The target was a DUF6457 domain-containing protein from Microbacteriaceae, possibly a single domain of it. Its site comprised a largely helical, charged surface and an N-terminal loop, and the binder was an antibody Fv.

Target sequence: MTTDAPTPAELDEWVARLAPELGLDAADVPTGRVLDLARDVAHGVARPGAPVSAFVVGLAVGRGLDLDEALARVDALLAERRD

Starting Fv: VH: EVQLLESGGGLVQPGGSLRLSCAASGFTFSDSDMGWVRQAPGKGLEWVSSIESSKNRPYYADSVKGRFTISRDNSKNTLYLQMNSLRAEDTAVYYCAKTVSDALVIYFDYWGQGTLVTVSS VL: DIQMTQSPSSLSASVGDRVTITCRASQYIINYVNWYQQKPGKAPKLLIYSASTLHSGVPSRFSGSGSGTDFTLTISSLQPEDFATYYCQQDYKYPLTFGQGTKVEIK

Binder residues are marked HC (heavy chain) or LC (light chain) and numbered sequentially along each chain, and unmarked residues belong to the target. All structures and binding changes came from computational prediction rather than laboratory measurement. Each step was made on, and compared with, the best design so far, termed the reference.

In step 1, LC Asp91Tyr greatly reduced predicted binding. The CDR-L3 aspartate had packed against Arg47 and formed a salt bridge with it, whereas the tyrosine variant could not be placed confidently. Lost charge pairing, added bulk or both may have been responsible.

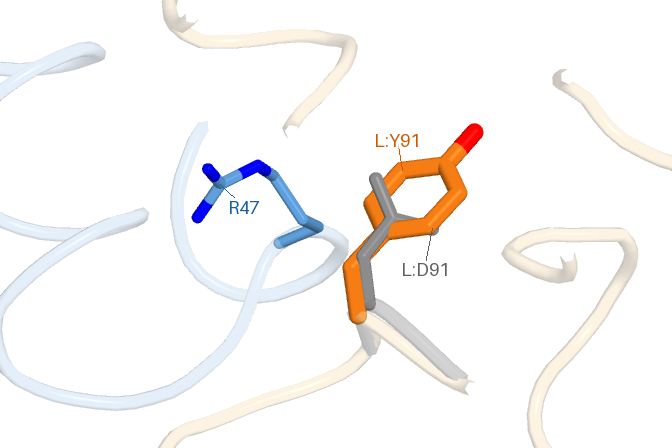
LC Asp91Tyr near Arg47, with the old side chain in gray, the new one in orange and target residues in blue. In every panel, a dashed line is a polar contact in that particular model; the description keeps to bonds found in a majority of the models.

HC Asp102Glu, in step 2, left predicted binding unchanged and was not kept. The CDR-H3 aspartate only grazed Ala5 and Arg39, and the longer glutamate found no lasting partner.

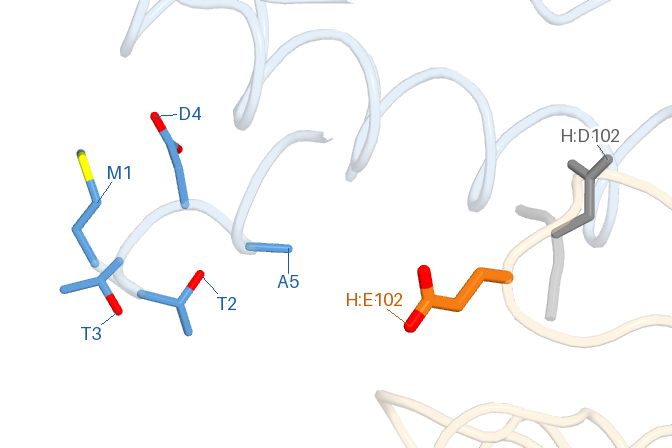
HC Asp102Glu with target residues Met1 to Ala5.

With HC Leu104Glu in step 3, the modelled interaction got stronger, and this design became the reference. The CDR-H3 leucine had packed against Ala38, while glutamate lay against Arg39 and formed a salt bridge with Arg47. An acid plausibly suited these basic neighbours in this setting.

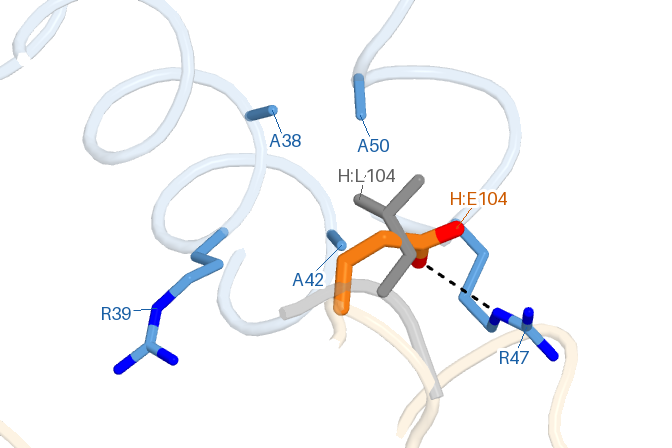
HC Leu104Glu with Ala38, Arg39, Ala42 and Arg47.

Step 4, LC Lys93Trp, brought a large predicted loss. The CDR-L3 lysine had rested on Ala46, and tryptophan yielded no reliable pose. A rigid indole may have been harder to accommodate than a flexible chain, although the contacts did not establish the cause.

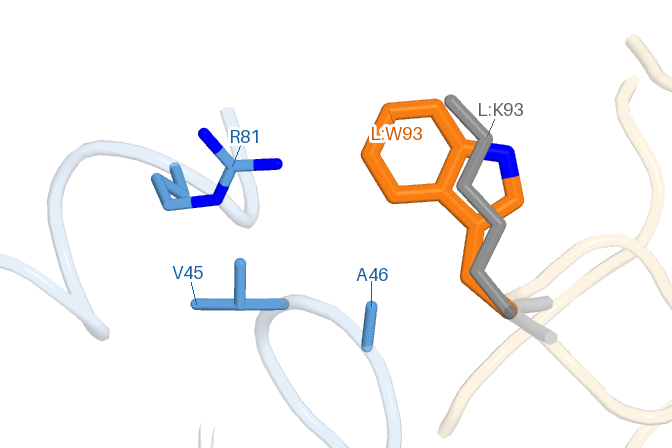
LC Lys93Trp with Val45, Ala46 and Arg81.

Step 5 combined HC Ser54Arg + HC Asp102Asn + HC Ile106Leu and improved predicted binding, giving a new reference. In CDR-H2, HC Ser54 had only brushed Arg39, but arginine packed against Asp36 and Asp40 and formed salt bridges with both. HC Asn102 gained a backbone hydrogen bond to Arg39, and HC Leu106 preserved the packing on Arg47. The pose shifted, with HC Lys55 gaining a salt bridge to Asp75, HC Glu104 gaining a backbone hydrogen bond to Arg47, and HC Arg57 losing its bridge to Asp40. This step alone could not apportion the gain.

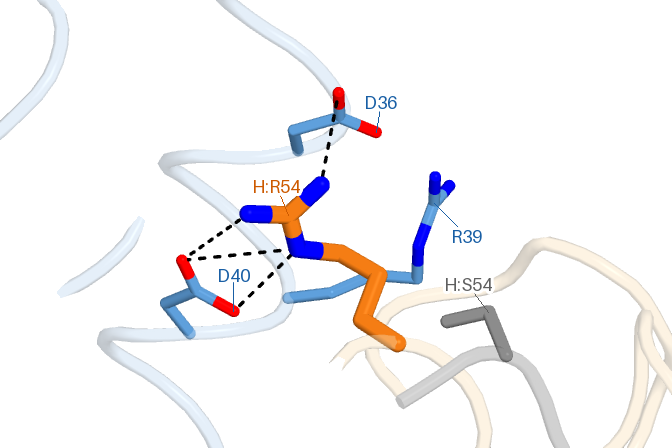
HC Ser54Arg with Asp36, Arg39 and Asp40.

The reversion HC Arg54Ser in step 6 made no appreciable difference to predicted binding, so arginine stayed. Serine lost both salt bridges, and HC Lys55 lost Asp75, but HC Arg57 paired with Asp40 again. This second arginine may have compensated.

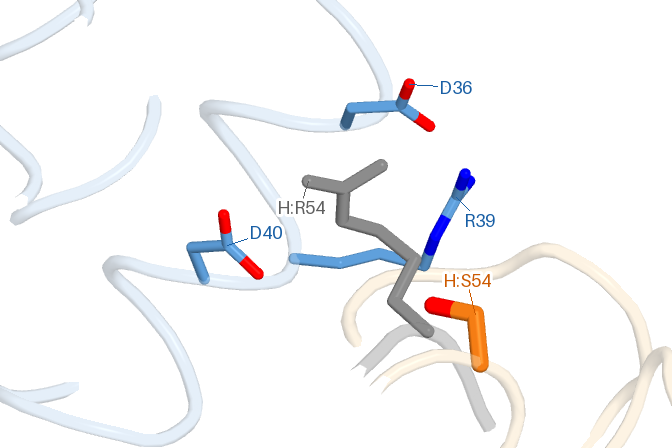
HC Arg54Ser with Asp36, Arg39 and Asp40.

LC Tyr92Ile came out level in the prediction in step 7 and was not adopted. Isoleucine gave up the packing on Ala46 but retained the contact with Pro48 and the backbone-to-backbone hydrogen bond with Arg47, neither of which apparently required an aromatic ring.

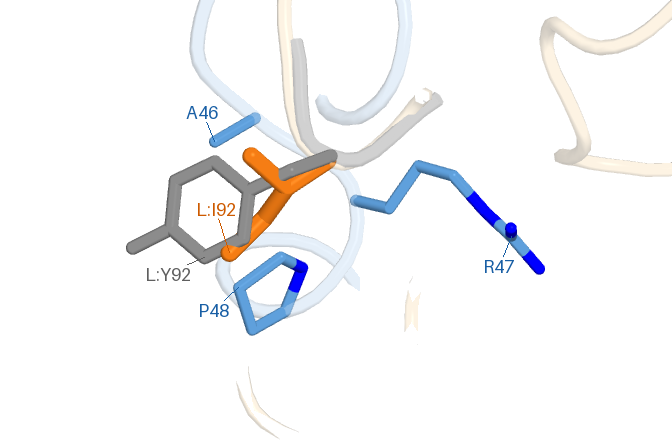
LC Tyr92Ile with Ala46, Arg47 and Pro48.

In step 8, HC Glu104Leu left the modelled interaction about as strong, and glutamate was retained. Both residues packed on Arg39 and made the backbone hydrogen bond to Arg47, and leucine also reached Ala38. HC Arg57 replaced HC Arg54 in pairing with Asp40. The glutamate's salt bridge from step 3 was no longer evident in the reference, which may explain why its charge had become dispensable.

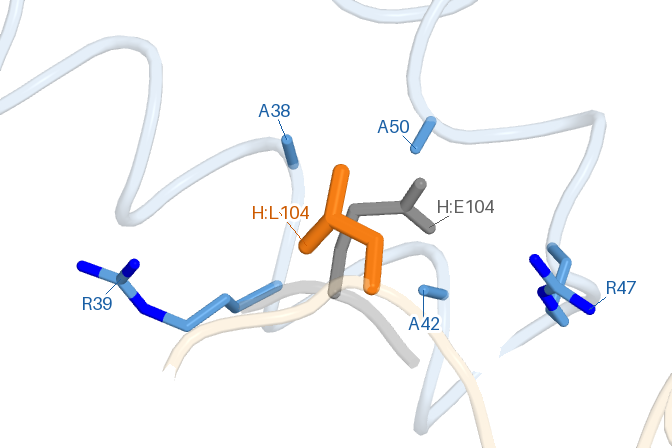
HC Glu104Leu with Ala38, Arg39, Ala42 and Arg47.

LC His55Gln + LC Asp91Asn + LC Tyr94Glu, in step 9, came out far behind in the prediction. LC Gln55 lost the histidine's packing on Thr3, and neutral LC Asn91 lost the salt bridge and scarcely reached Arg47. LC Glu94 formed its own bridge to Arg47 and, like the tyrosine, packed on His43, adding a hydrogen bond. However, the pose shifted, and HC Asp33 and HC Glu52 lost contacts with His43. The result was consistent with a need for LC Asp91, without isolating it.

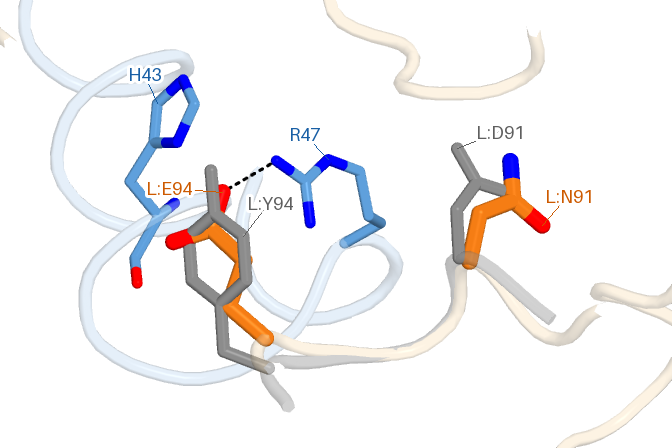
LC Tyr94Glu + LC Asp91Asn with His43 and Arg47.

Predicted binding was sharply reduced in step 10 by HC Leu106Tyr + LC Tyr32Thr + LC Leu54Ser. HC Tyr106 kept the packing on Arg47 and extended to Ala42 and His43, hydrogen bonding to their backbone. LC Thr32 still touched Arg47 but lost the tyrosine's contact with Pro48, while LC position 54 had no steady contact in either form. The HC Lys55 bridge to Asp75 and the HC Asn102 bond to Arg39 also disappeared. Crowding by the new ring or removal of the old one could have contributed.

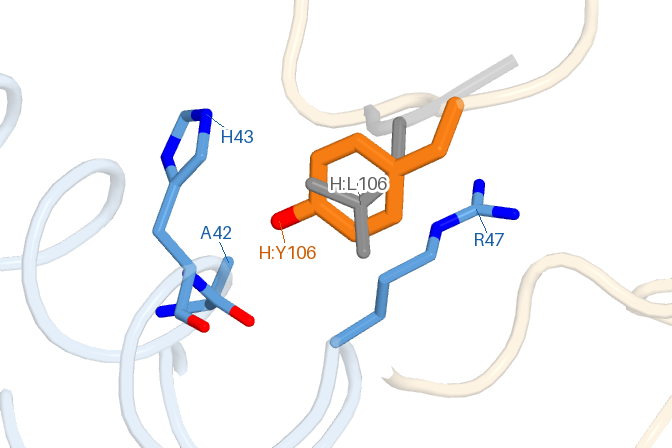
HC Leu106Tyr with Ala42, His43 and Arg47.

Step 11, LC Tyr49Lys, gave neither a predicted gain nor a loss and was set aside. The framework tyrosine had packed on Thr3 and hydrogen bonded to the backbone of Thr2 and Thr3. Lysine instead formed a salt bridge with Asp4, apparently an even exchange.

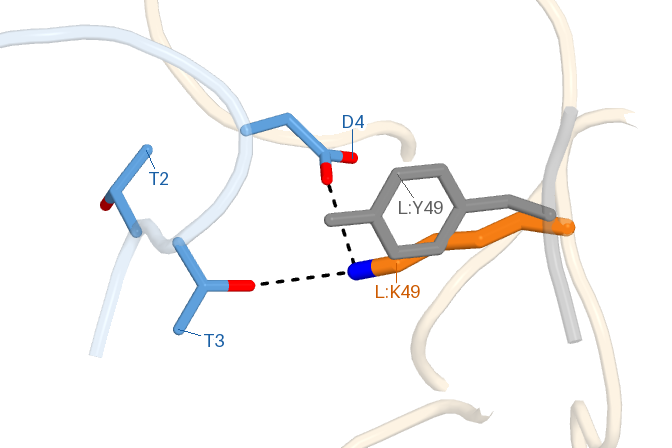
LC Tyr49Lys with Thr2, Thr3 and Asp4.

Predicted binding was unchanged by LC Thr53Ser in step 12, and the reference stood. The CDR-L2 threonine had only skimmed Thr2, so little was probably at stake when serine lost that contact.

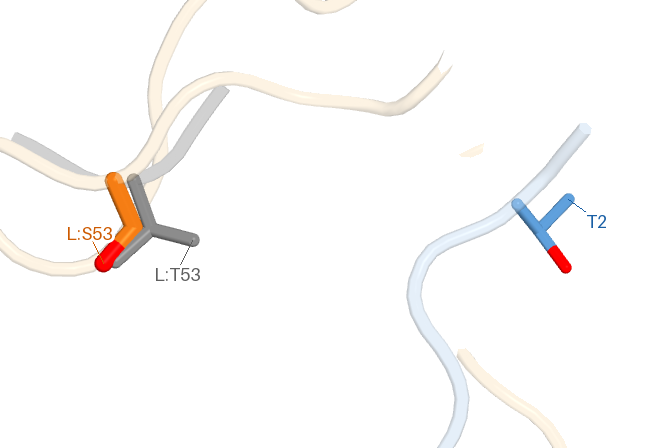
LC Thr53Ser with Thr2.

HC Ala103Ile, in step 13, was neutral in the prediction and was not carried forward. The CDR-H3 alanine had marginal contacts with Ala5 and Arg39, and the larger isoleucine still only grazed Arg39.

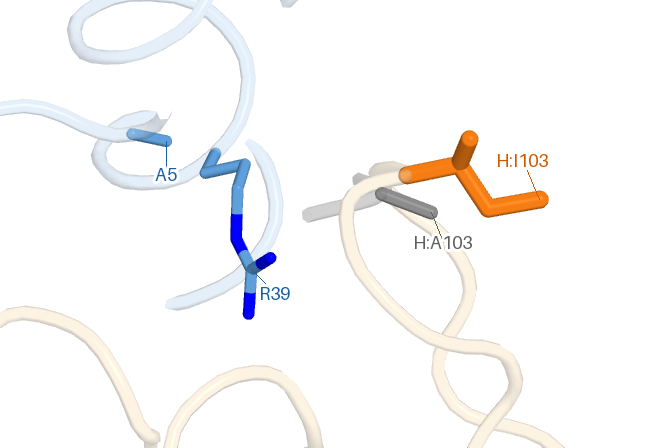
HC Ala103Ile with Ala5 and Arg39.

In step 14, HC Leu106Trp weakened the modelled interaction. Tryptophan added packing on Ala42 and His43 to that on Arg47, but HC Asp33 lost packing on His43, and HC Arg54 lost packing on Asp36 and approached the like-charged Arg39. Together with step 10, this suggested that a large ring here disturbed neighbouring contacts.

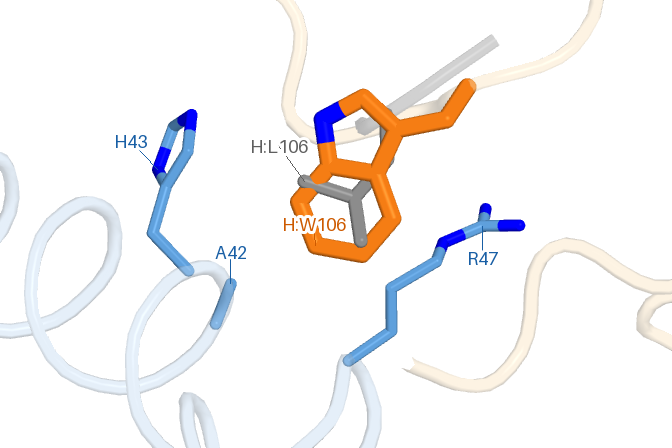
HC Leu106Trp with Ala42, His43 and Arg47.

Step 15, HC Arg57Ile, produced a predicted gain and became the reference. The CDR-H2 arginine had packed against Arg82, placing two positive charges together. Isoleucine kept the packing and presumably relieved the repulsion. HC Glu52 also ceased to lie close to the like-charged Asp40, although HC Pro58 lost a backbone hydrogen bond to Arg82.

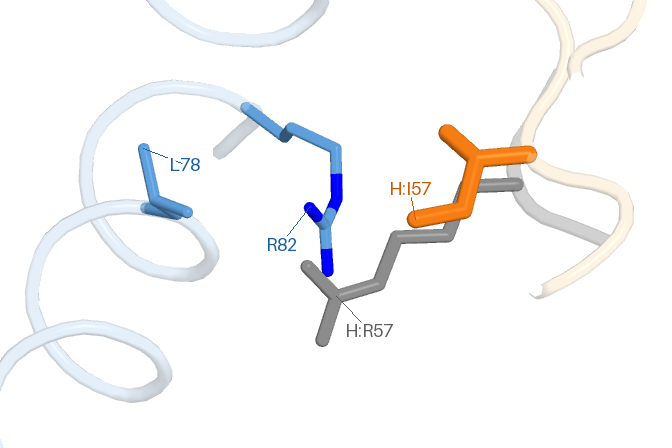
HC Arg57Ile with Leu78 and Arg82.

HC Arg54Ser was repeated on this reference in step 16 and reduced predicted binding. Serine lost the salt bridges to Asp36 and Asp40, and HC Glu52 again lay near Asp40. Unlike in step 6, no HC Arg57 was available to take over, suggesting that the two arginines had been partly redundant.

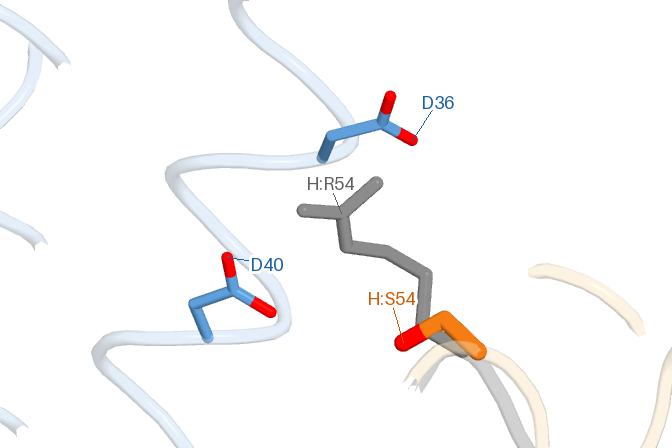
HC Arg54Ser with Asp36 and Asp40.

Retesting HC Glu104Leu in step 17 left predicted binding unchanged, and glutamate remained. Leucine added packing on Ala38 and Arg39 and preserved the backbone hydrogen bond to Arg47, which seemed to matter more than the side chain in this pose.

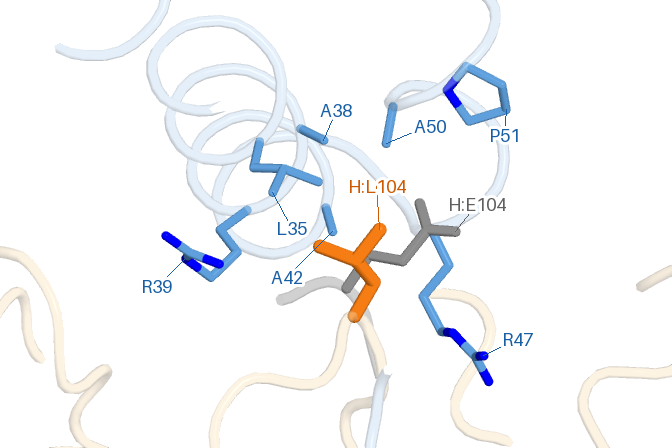
HC Glu104Leu with Ala38, Arg39, Ala42 and Arg47.

The best design was that of step 15, carrying HC Ser54Arg + HC Arg57Ile + HC Asp102Asn + HC Leu104Glu + HC Ile106Leu. It came out far ahead of the starting Fv in the prediction, with a moderately confident interface.

Final Fv: VH: EVQLLESGGGLVQPGGSLRLSCAASGFTFSDSDMGWVRQAPGKGLEWVSSIESRKNIPYYADSVKGRFTISRDNSKNTLYLQMNSLRAEDTAVYYCAKTVSNAEVLYFDYWGQGTLVTVSS VL: DIQMTQSPSSLSASVGDRVTITCRASQYIINYVNWYQQKPGKAPKLLIYSASTLHSGVPSRFSGSGSGTDFTLTISSLQPEDFATYYCQQDYKYPLTFGQGTKVEIK

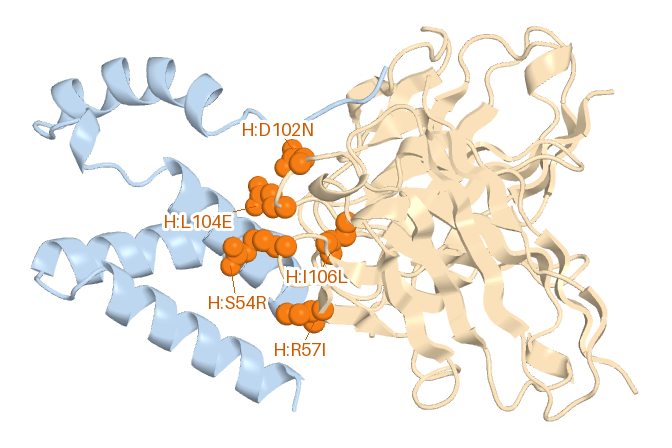
The final complex, with the target in pale blue, the binder in pale orange and side chains differing from the start as orange spheres.

Overall, the predictions favored a binder that enclosed Arg47 and complemented the charges around it. Arg47 was best served by acidic LC Asp91, packing from LC Tyr32 and HC Val105, a medium aliphatic residue at HC 106, and backbone hydrogen bonds from LC 92 and HC 104. HC Asp33 engaged Arg39 and His43, with HC Tyr59 and LC Tyr94 also packing on His43, although none of these three was tested alone. The acidic Asp36, Asp40 and Asp75 were matched by basic HC Arg54 and HC Lys55, while Arg82 preferred an uncharged, aliphatic neighbour at HC 57. The substitutions tried at LC 49, LC 53, LC 92 and HC 103 were tolerated, and HC 104 ultimately accepted either glutamate or leucine. The predictions argued against replacing LC Asp91, placing large aromatic residues at LC 93 or HC 106, setting a positive charge against Arg82, or removing HC Arg54 once HC Arg57 was gone.